# A helical minibinder against ribosomal protein uS17

The target was small ribosomal subunit protein uS17 from the Parcubacteria group.

Target sequence: MPKRELTGIIVSDAADKTVVVQIESLKQHPKYLRRYRSHKKYKAHDEKNEYKKGDLVVILESRPISKDKRWRVVRKVTHT

Starting binder sequence: PSLREQLRINMRRVDANYDRLEYLADVAERASDGEFERVNAMIDATEAAIDRLAVANDDLERRLRQ

Computed backbone of the complex, before any changes:
Amino acid sequence: MPKRELTGIIVSDAADKTVVVQIESLKQHPKYLRRYRSHKKYKAHDEKNEYKKGDLVVILESRPISKDKRWRVVRKVTHT
Amino acid sequence: PSLREQLRINMRRVDANYDRLEYLADVAERASDGEFERVNAMIDATEAAIDRLAVANDDLERRLRQ
Repeated sequence: MPKRELTGIIVSDAADKTVVVQIESLKQHPKYLRRYRSHKKYKAHDEKNEYKKGDLVVILESRPISKDKRWRVVRKVTHT
Repeated sequence: PSLREQLRINMRRVDANYDRLEYLADVAERASDGEFERVNAMIDATEAAIDRLAVANDDLERRLRQ
């Protein structure tokens, strides 16, 4: 399986070495062409506790770190 | 039901599933740490339902052209 990158906003950083990232996508079905918002949340690993609520980050799919944690934060997006 | 009536029924179901996706986006924004995996699954299931209806409607449309 190729590794997936997702971009989203950290909505919780309360747990040690774990952030919750909200991935917001604007999706469109190719047949019906109706756009809709998709909001999904993922737990991602933050080994150094360096990312904070509100940060725009990229998360990368990895082998499970724990039962519910299959993502890690790889960078903060700082472009405006 | 006729092919056209079945297509009409399926399009109502498509519209209902889009309404549900709008609702689930709001739910997902407010979901607690214990809830978001379930909400993710509900979104996935709703998208899958639209995909299945699209496949069924492609077949109905093809048959109506014949």

Every structure and binding outcome described here came from computation, not from experiment.

## Along the target's stretch from Lys31 to Lys43

In the first trial, mutating binder tyrosine 18 to isoleucine strengthened the predicted interaction over the starting design, and this variant became the current lead. On the binder's first helix, Tyr18 had rested against target Tyr32, Arg34 and Tyr36. Isoleucine kept Arg34 and Tyr36 but no longer reached Tyr32, while binder Glu22 gained a backbone hydrogen bond with target Arg37. Tyrosine rings and an arginine's carbon stem offer nonpolar surface, so a side chain without a hydroxyl may have suited this patch better.

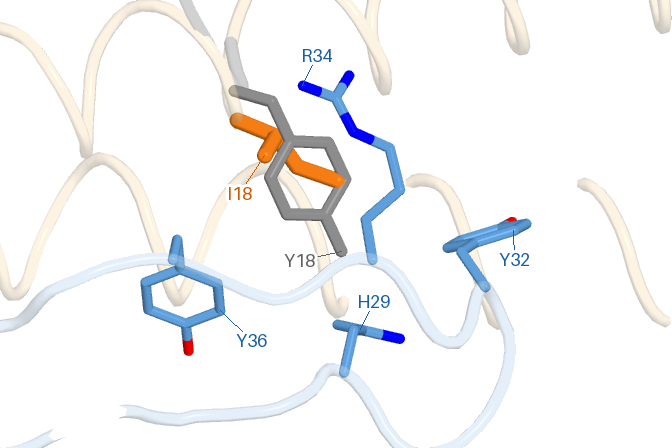
Binder tyrosine 18 (gray, the old side chain) to isoleucine (orange, the new one), with target His29, Tyr32, Arg34 and Tyr36 in blue. In every panel, a dashed line is a polar contact in that particular model; the description keeps to bonds found in a majority of the models.

The mutation of phenylalanine 36 to isoleucine, on the binder's second helix, was classed as reducing predicted affinity and was dropped. The ring had lain against target Val20, Lys41, Tyr42 and Lys43, whereas isoleucine reached only Val20 and Lys41. Binder Glu47 also lost its hydrogen bond to target Tyr36, so the cost may have come partly from changes beyond the mutated site.

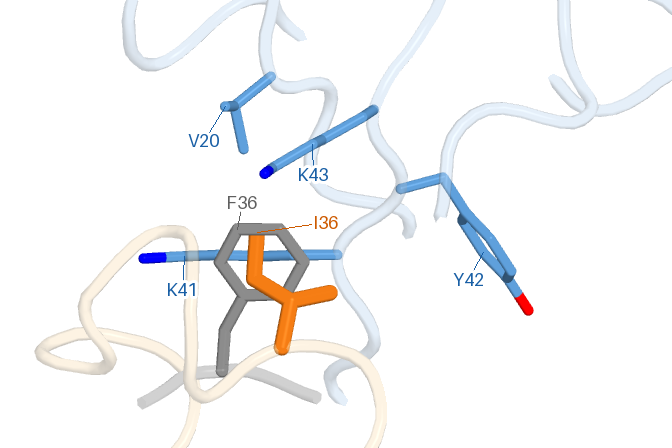
Binder phenylalanine 36 to isoleucine, with target Val20, Lys41, Tyr42 and Lys43.

Compared with the current lead, a binder with alanine 25 mutated to glutamine was predicted to bind far worse. This first-helix alanine had nestled against target Arg37 and His39. The variant could not be placed reliably on the target, leaving no new contacts to interpret. Possibly a space that suited a methyl group had no room for a long polar side chain.

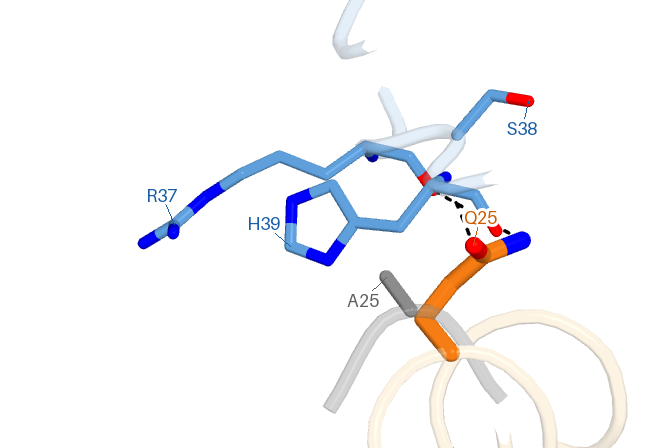
Binder alanine 25 to glutamine, with target Arg37, Ser38 and His39.

The next trial concerned asparagine 57 to valine on the binder's second helix, and predicted binding worsened greatly. Asn57 had formed a hydrogen bond with target Tyr32, which valine's hydrocarbon side chain could not do; it leaned on target Lys31 instead. The pose shifted too, parting binder Ala25 from target Arg37 and binder Ala28 from target His39. The hydrogen bond may therefore have helped to position the whole binder.

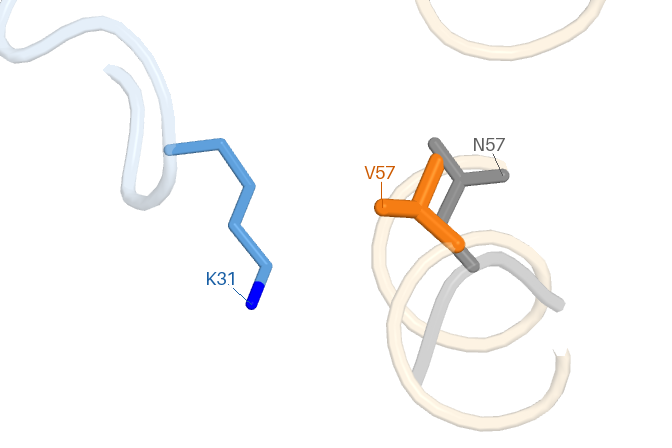
Binder asparagine 57 to valine beside target Lys31, with the old binder superimposed on the new pose.

With glutamate 29 mutated to arginine on the binder's first helix, the modelled interaction lost strength against the current lead. Glu29 had sat close to the similarly charged target Glu24, and arginine removed that pairing while keeping the backbone hydrogen bond to target Lys41. Binder Glu22 lost its hydrogen bond with target Arg37, but the local contacts did not explain the decline.

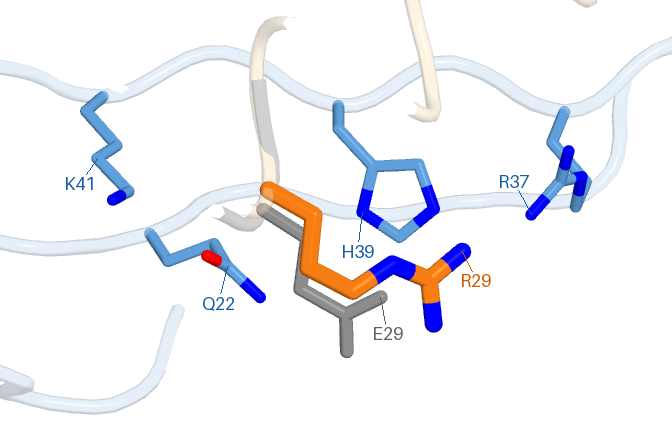
Binder glutamate 29 to arginine, with target Gln22, Arg37, His39 and Lys41.

## The patches around target Tyr32 and Val20

Binder isoleucine 18 to phenylalanine was computed to enhance affinity and was carried forward in the current lead. Where isoleucine had touched target Arg34 and Tyr36, the ring also reached His29 and Tyr32. Phenylalanine offers tyrosine's broad, flat surface without its hydroxyl, which is costly to bury unless it finds a partner. Taken together, the residues tried here suggested a preference for a nonpolar side chain, ideally one wide enough to span the patch.

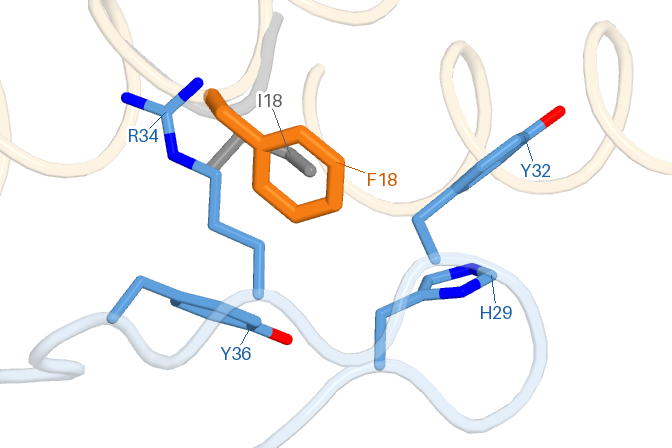
Binder isoleucine 18 to phenylalanine, with target His29, Tyr32, Arg34 and Tyr36.

Against this new lead, a binder with phenylalanine 36 mutated to arginine was expected to bind worse. Arginine still lay along target Lys41, Tyr42 and Lys43, and it added a salt bridge to target Asp68. However, it gave up target Val20 and brought a positive charge close to Lys43. The salt bridge apparently did not repay the repulsion and the lost hydrophobic contact.

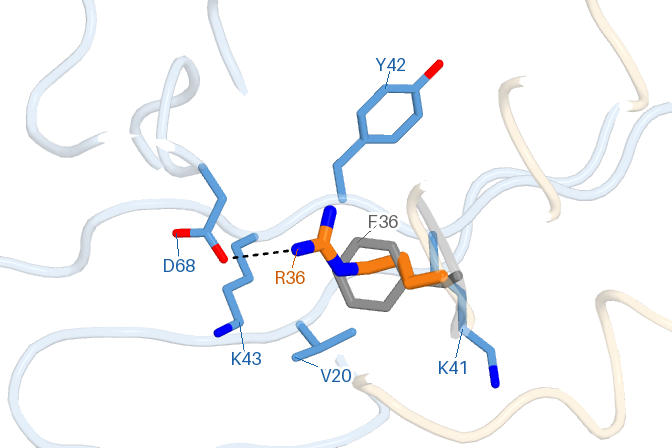
Binder phenylalanine 36 to arginine, with target Val20, Lys41, Tyr42, Lys43 and Asp68.

Next came valine 14 to methionine on the binder's first helix, for which predicted binding worsened. Both side chains touched target Tyr32, but with methionine present, binder Phe18 lost contact with that ring and binder Ile50 lost contact with target His29. The longer side chain may have kept its own place at its neighbours' expense.

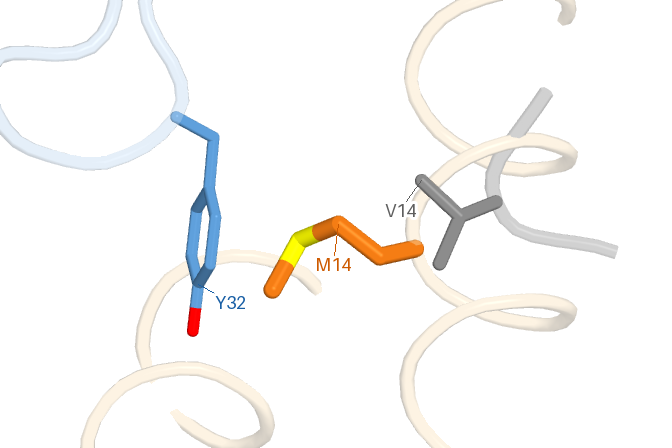
Binder valine 14 to methionine, with target Tyr32.

## Target Arg34 and the neighbouring loop

The variant with binder aspartate 19 mutated to asparagine roughly kept the predicted strength of the current lead, which stayed unchanged. A salt bridge from this first-helix position to target Arg34 became a hydrogen bond. A neutral polar partner seemed sufficient, perhaps because binder Asp15 already offered that arginine a negative charge.

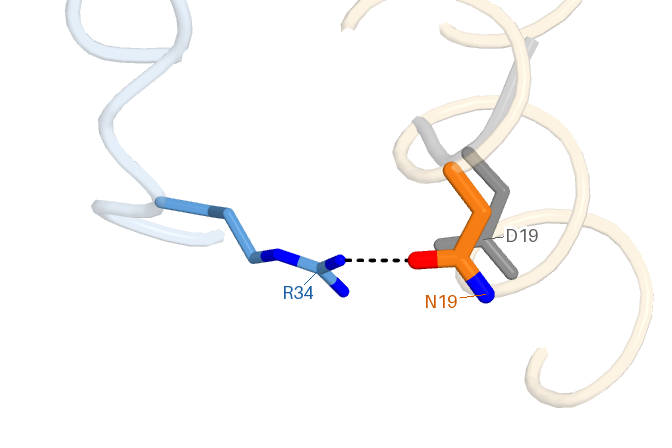
Binder aspartate 19 to asparagine, with target Arg34.

Glutamate 61 to proline, near the end of the binder's second helix, was classed as lowering predicted affinity. The glutamate had formed a salt bridge with target Lys31, whereas proline made no lasting contact with the target. Proline also lacks the backbone amide hydrogen that a helix relies on, so the lost charge, a local distortion or both could have been responsible.

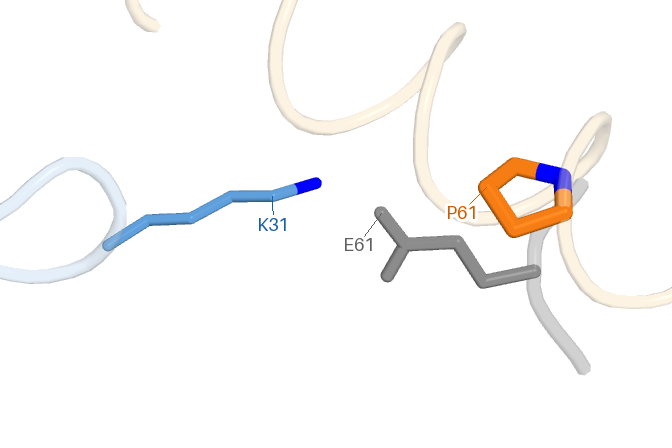
Binder glutamate 61 to proline, with target Lys31.

Relative to the current lead, a binder with methionine 11 mutated to glutamine was predicted to bind about equally well, and it was not adopted. On the first helix, Met11 had rested against target Tyr32, which glutamine only grazed. That contact probably contributed little, a reminder that touching the target does not make a residue important.

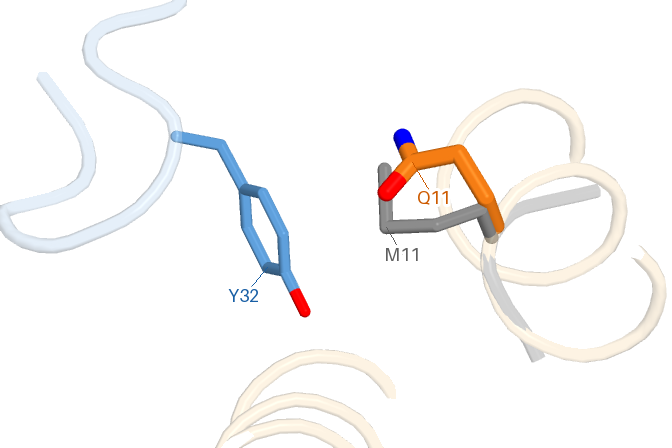
Binder methionine 11 to glutamine, with target Tyr32.

## The target strand around Lys41

The following trial took arginine 30 to alanine at the end of the binder's first helix, and predicted binding held about level. Each side chain merely brushed target Lys41, so removing the long, charged group presumably took little from the interface. The current lead kept its arginine.

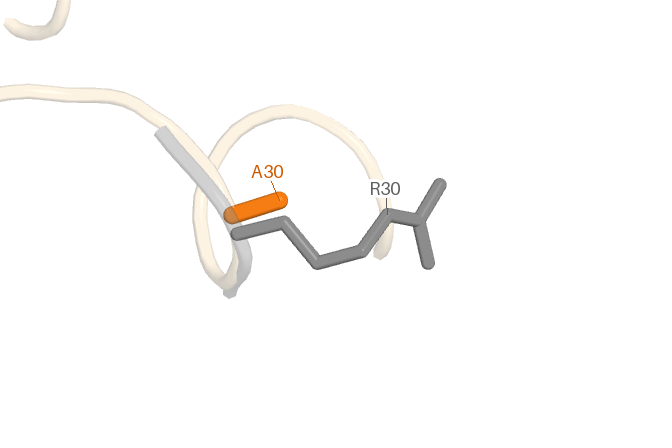
Binder arginine 30 to alanine, with no target residue near enough to be drawn.

When binder phenylalanine 36 to isoleucine was tried again, now alongside Phe18, the modelled interaction stayed about as strong as the current lead's, and Phe36 was retained. Isoleucine lost target Tyr42 but kept Val20, Lys41 and, this time, Lys43. That fuller contact may explain why the earlier penalty did not recur. A mutation's effect can depend on the design that receives it.

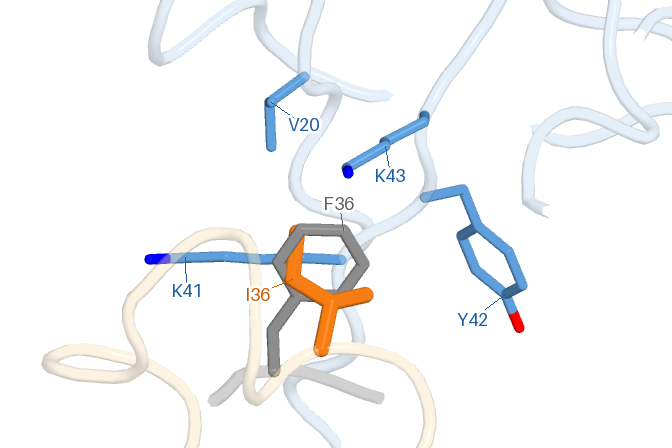
Binder phenylalanine 36 to isoleucine, shown among target Val20, Lys41, Tyr42 and Lys43.

Asparagine 40 to glutamine, on the binder's second helix, was computed to reduce affinity sharply. Asn40 had lain against target Lys40 and hydrogen-bonded to the backbone of target Lys41; glutamine only skimmed target His39. Binder Ala28, Glu29 and Ala31 also lost their backbone hydrogen bonds to Lys41. Since both side chains carry an amide, length was the likely problem: an extra methylene seemed enough to upset the surrounding network.

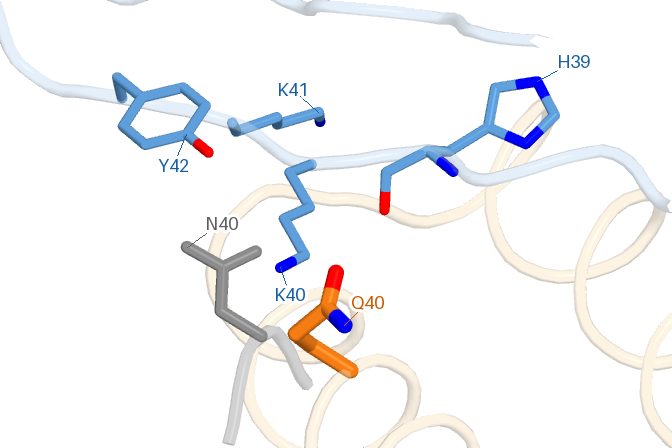
Binder asparagine 40 to glutamine, with target His39, Lys40, Lys41 and Tyr42.

Set against the current lead, a binder with alanine 28 mutated to valine was predicted to bind better, and it took over as the lead. This first-helix alanine had touched target His39. Valine settled against target Lys40 and Lys41 instead and preserved the backbone hydrogen bond to Lys41. Lysine's long carbon stem offers nonpolar surface, which the branched side chain plausibly covered better. Elsewhere, binder Asp33 met target Lys43 and binder Glu47 gained a hydrogen bond to target Ser38, while binder Glu22 let go of target Tyr36 and Arg37.

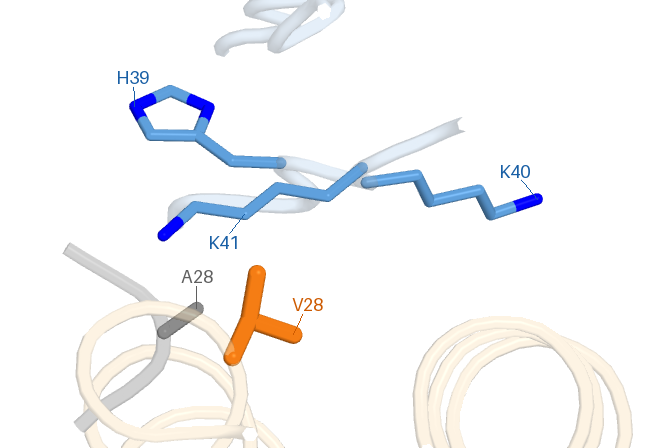
Binder alanine 28 to valine, with target His39, Lys40 and Lys41.

## The target loop at Lys31 and Tyr32

With binder valine 14 mutated to phenylalanine, the predicted interaction was far weaker than that of the current lead. The new ring touched target His29 as well as Tyr32, but binder Phe18 lost those same partners, and binder Ala25 came away from target Arg37. As with methionine, a larger residue here appeared to compete with Phe18 for the same surface.

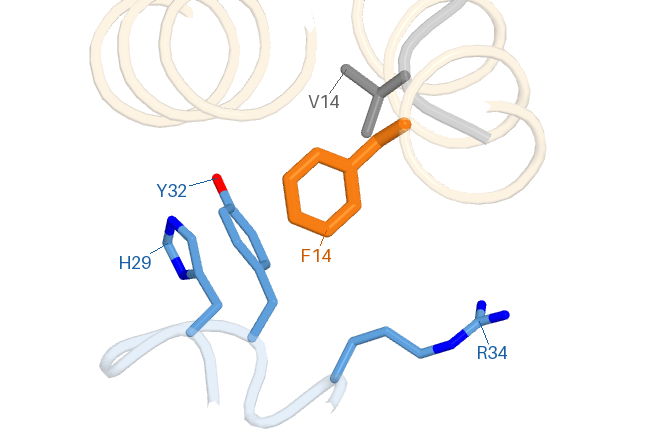
Binder valine 14 to phenylalanine, with target His29, Tyr32 and Arg34.

Binder asparagine 57 to isoleucine was classed as greatly reducing predicted affinity. Isoleucine pressed against target Lys31 and Tyr32 but could not replace the hydrogen bond to Tyr32, and binder Met11 lost touch with that tyrosine. Together with the valine trial, this suggested that nonpolar contact was a poor substitute for the amide's hydrogen bond.

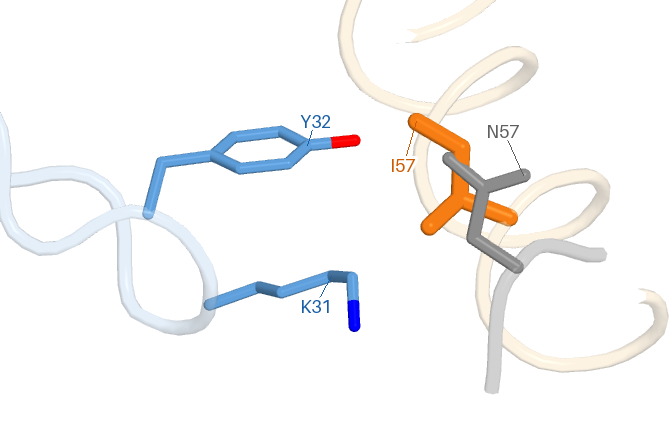
Binder asparagine 57 to isoleucine, with target Lys31 and Tyr32.

For binder glutamate 61 to arginine, the prediction was that binding worsened. The salt bridge to target Lys31 gave way to neighbouring positive charges. Binder Asn57 also lost its hydrogen bond to target Tyr32, and binder Asp15 its salt bridge to target Arg34. Both proline and arginine had removed the acid at position 61, pointing to a preference for negative charge there.

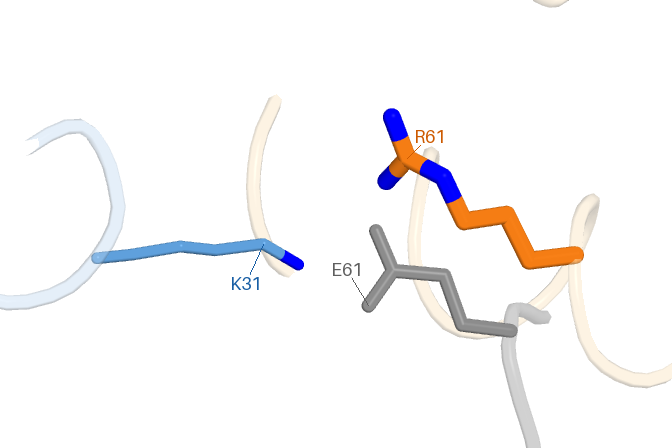
Binder glutamate 61 to arginine, with target Lys31.

## The whole interface

The best design overall combined tyrosine 18 to phenylalanine, reached by way of isoleucine, with alanine 28 to valine. It was predicted to bind far better than the starting design, and its interface was modelled with confidence.

Final binder sequence: PSLREQLRINMRRVDANFDRLEYLADVVERASDGEFERVNAMIDATEAAIDRLAVANDDLERRLRQ

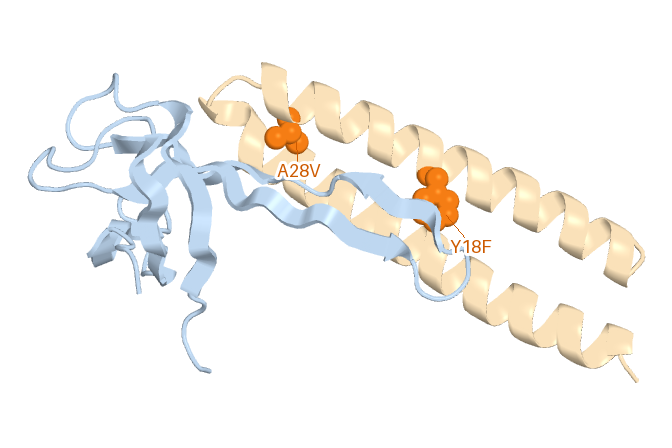
The final complex, with the target in pale blue, the binder in pale orange and side chains that differ from the start as orange spheres.

The predictions favored nonpolar side chains fitted to their sites: phenylalanine at binder position 18, spanning target His29, Tyr32, Arg34 and Tyr36, and valine at 28, against target Lys40 and Lys41. At binder position 36, beside target Val20, phenylalanine was the most dependable choice, with isoleucine matching it in only one background.

They also favored keeping particular polar partners: binder Asn40 for the backbone of target Lys41, binder Asn57 for target Tyr32, and binder Glu61 for target Lys31. Binder positions 11, 19 and 30 each tolerated the one mutation tried.

The changes to avoid in the binder, by these predictions, were extra bulk at 14, glutamine at 25 or 40, branched nonpolar residues at 57, proline at 61, and arginine at 29, 36 or 61. Overall, the models favored fuller nonpolar contact that left the asparagine hydrogen bonds and the seating of Phe18 intact.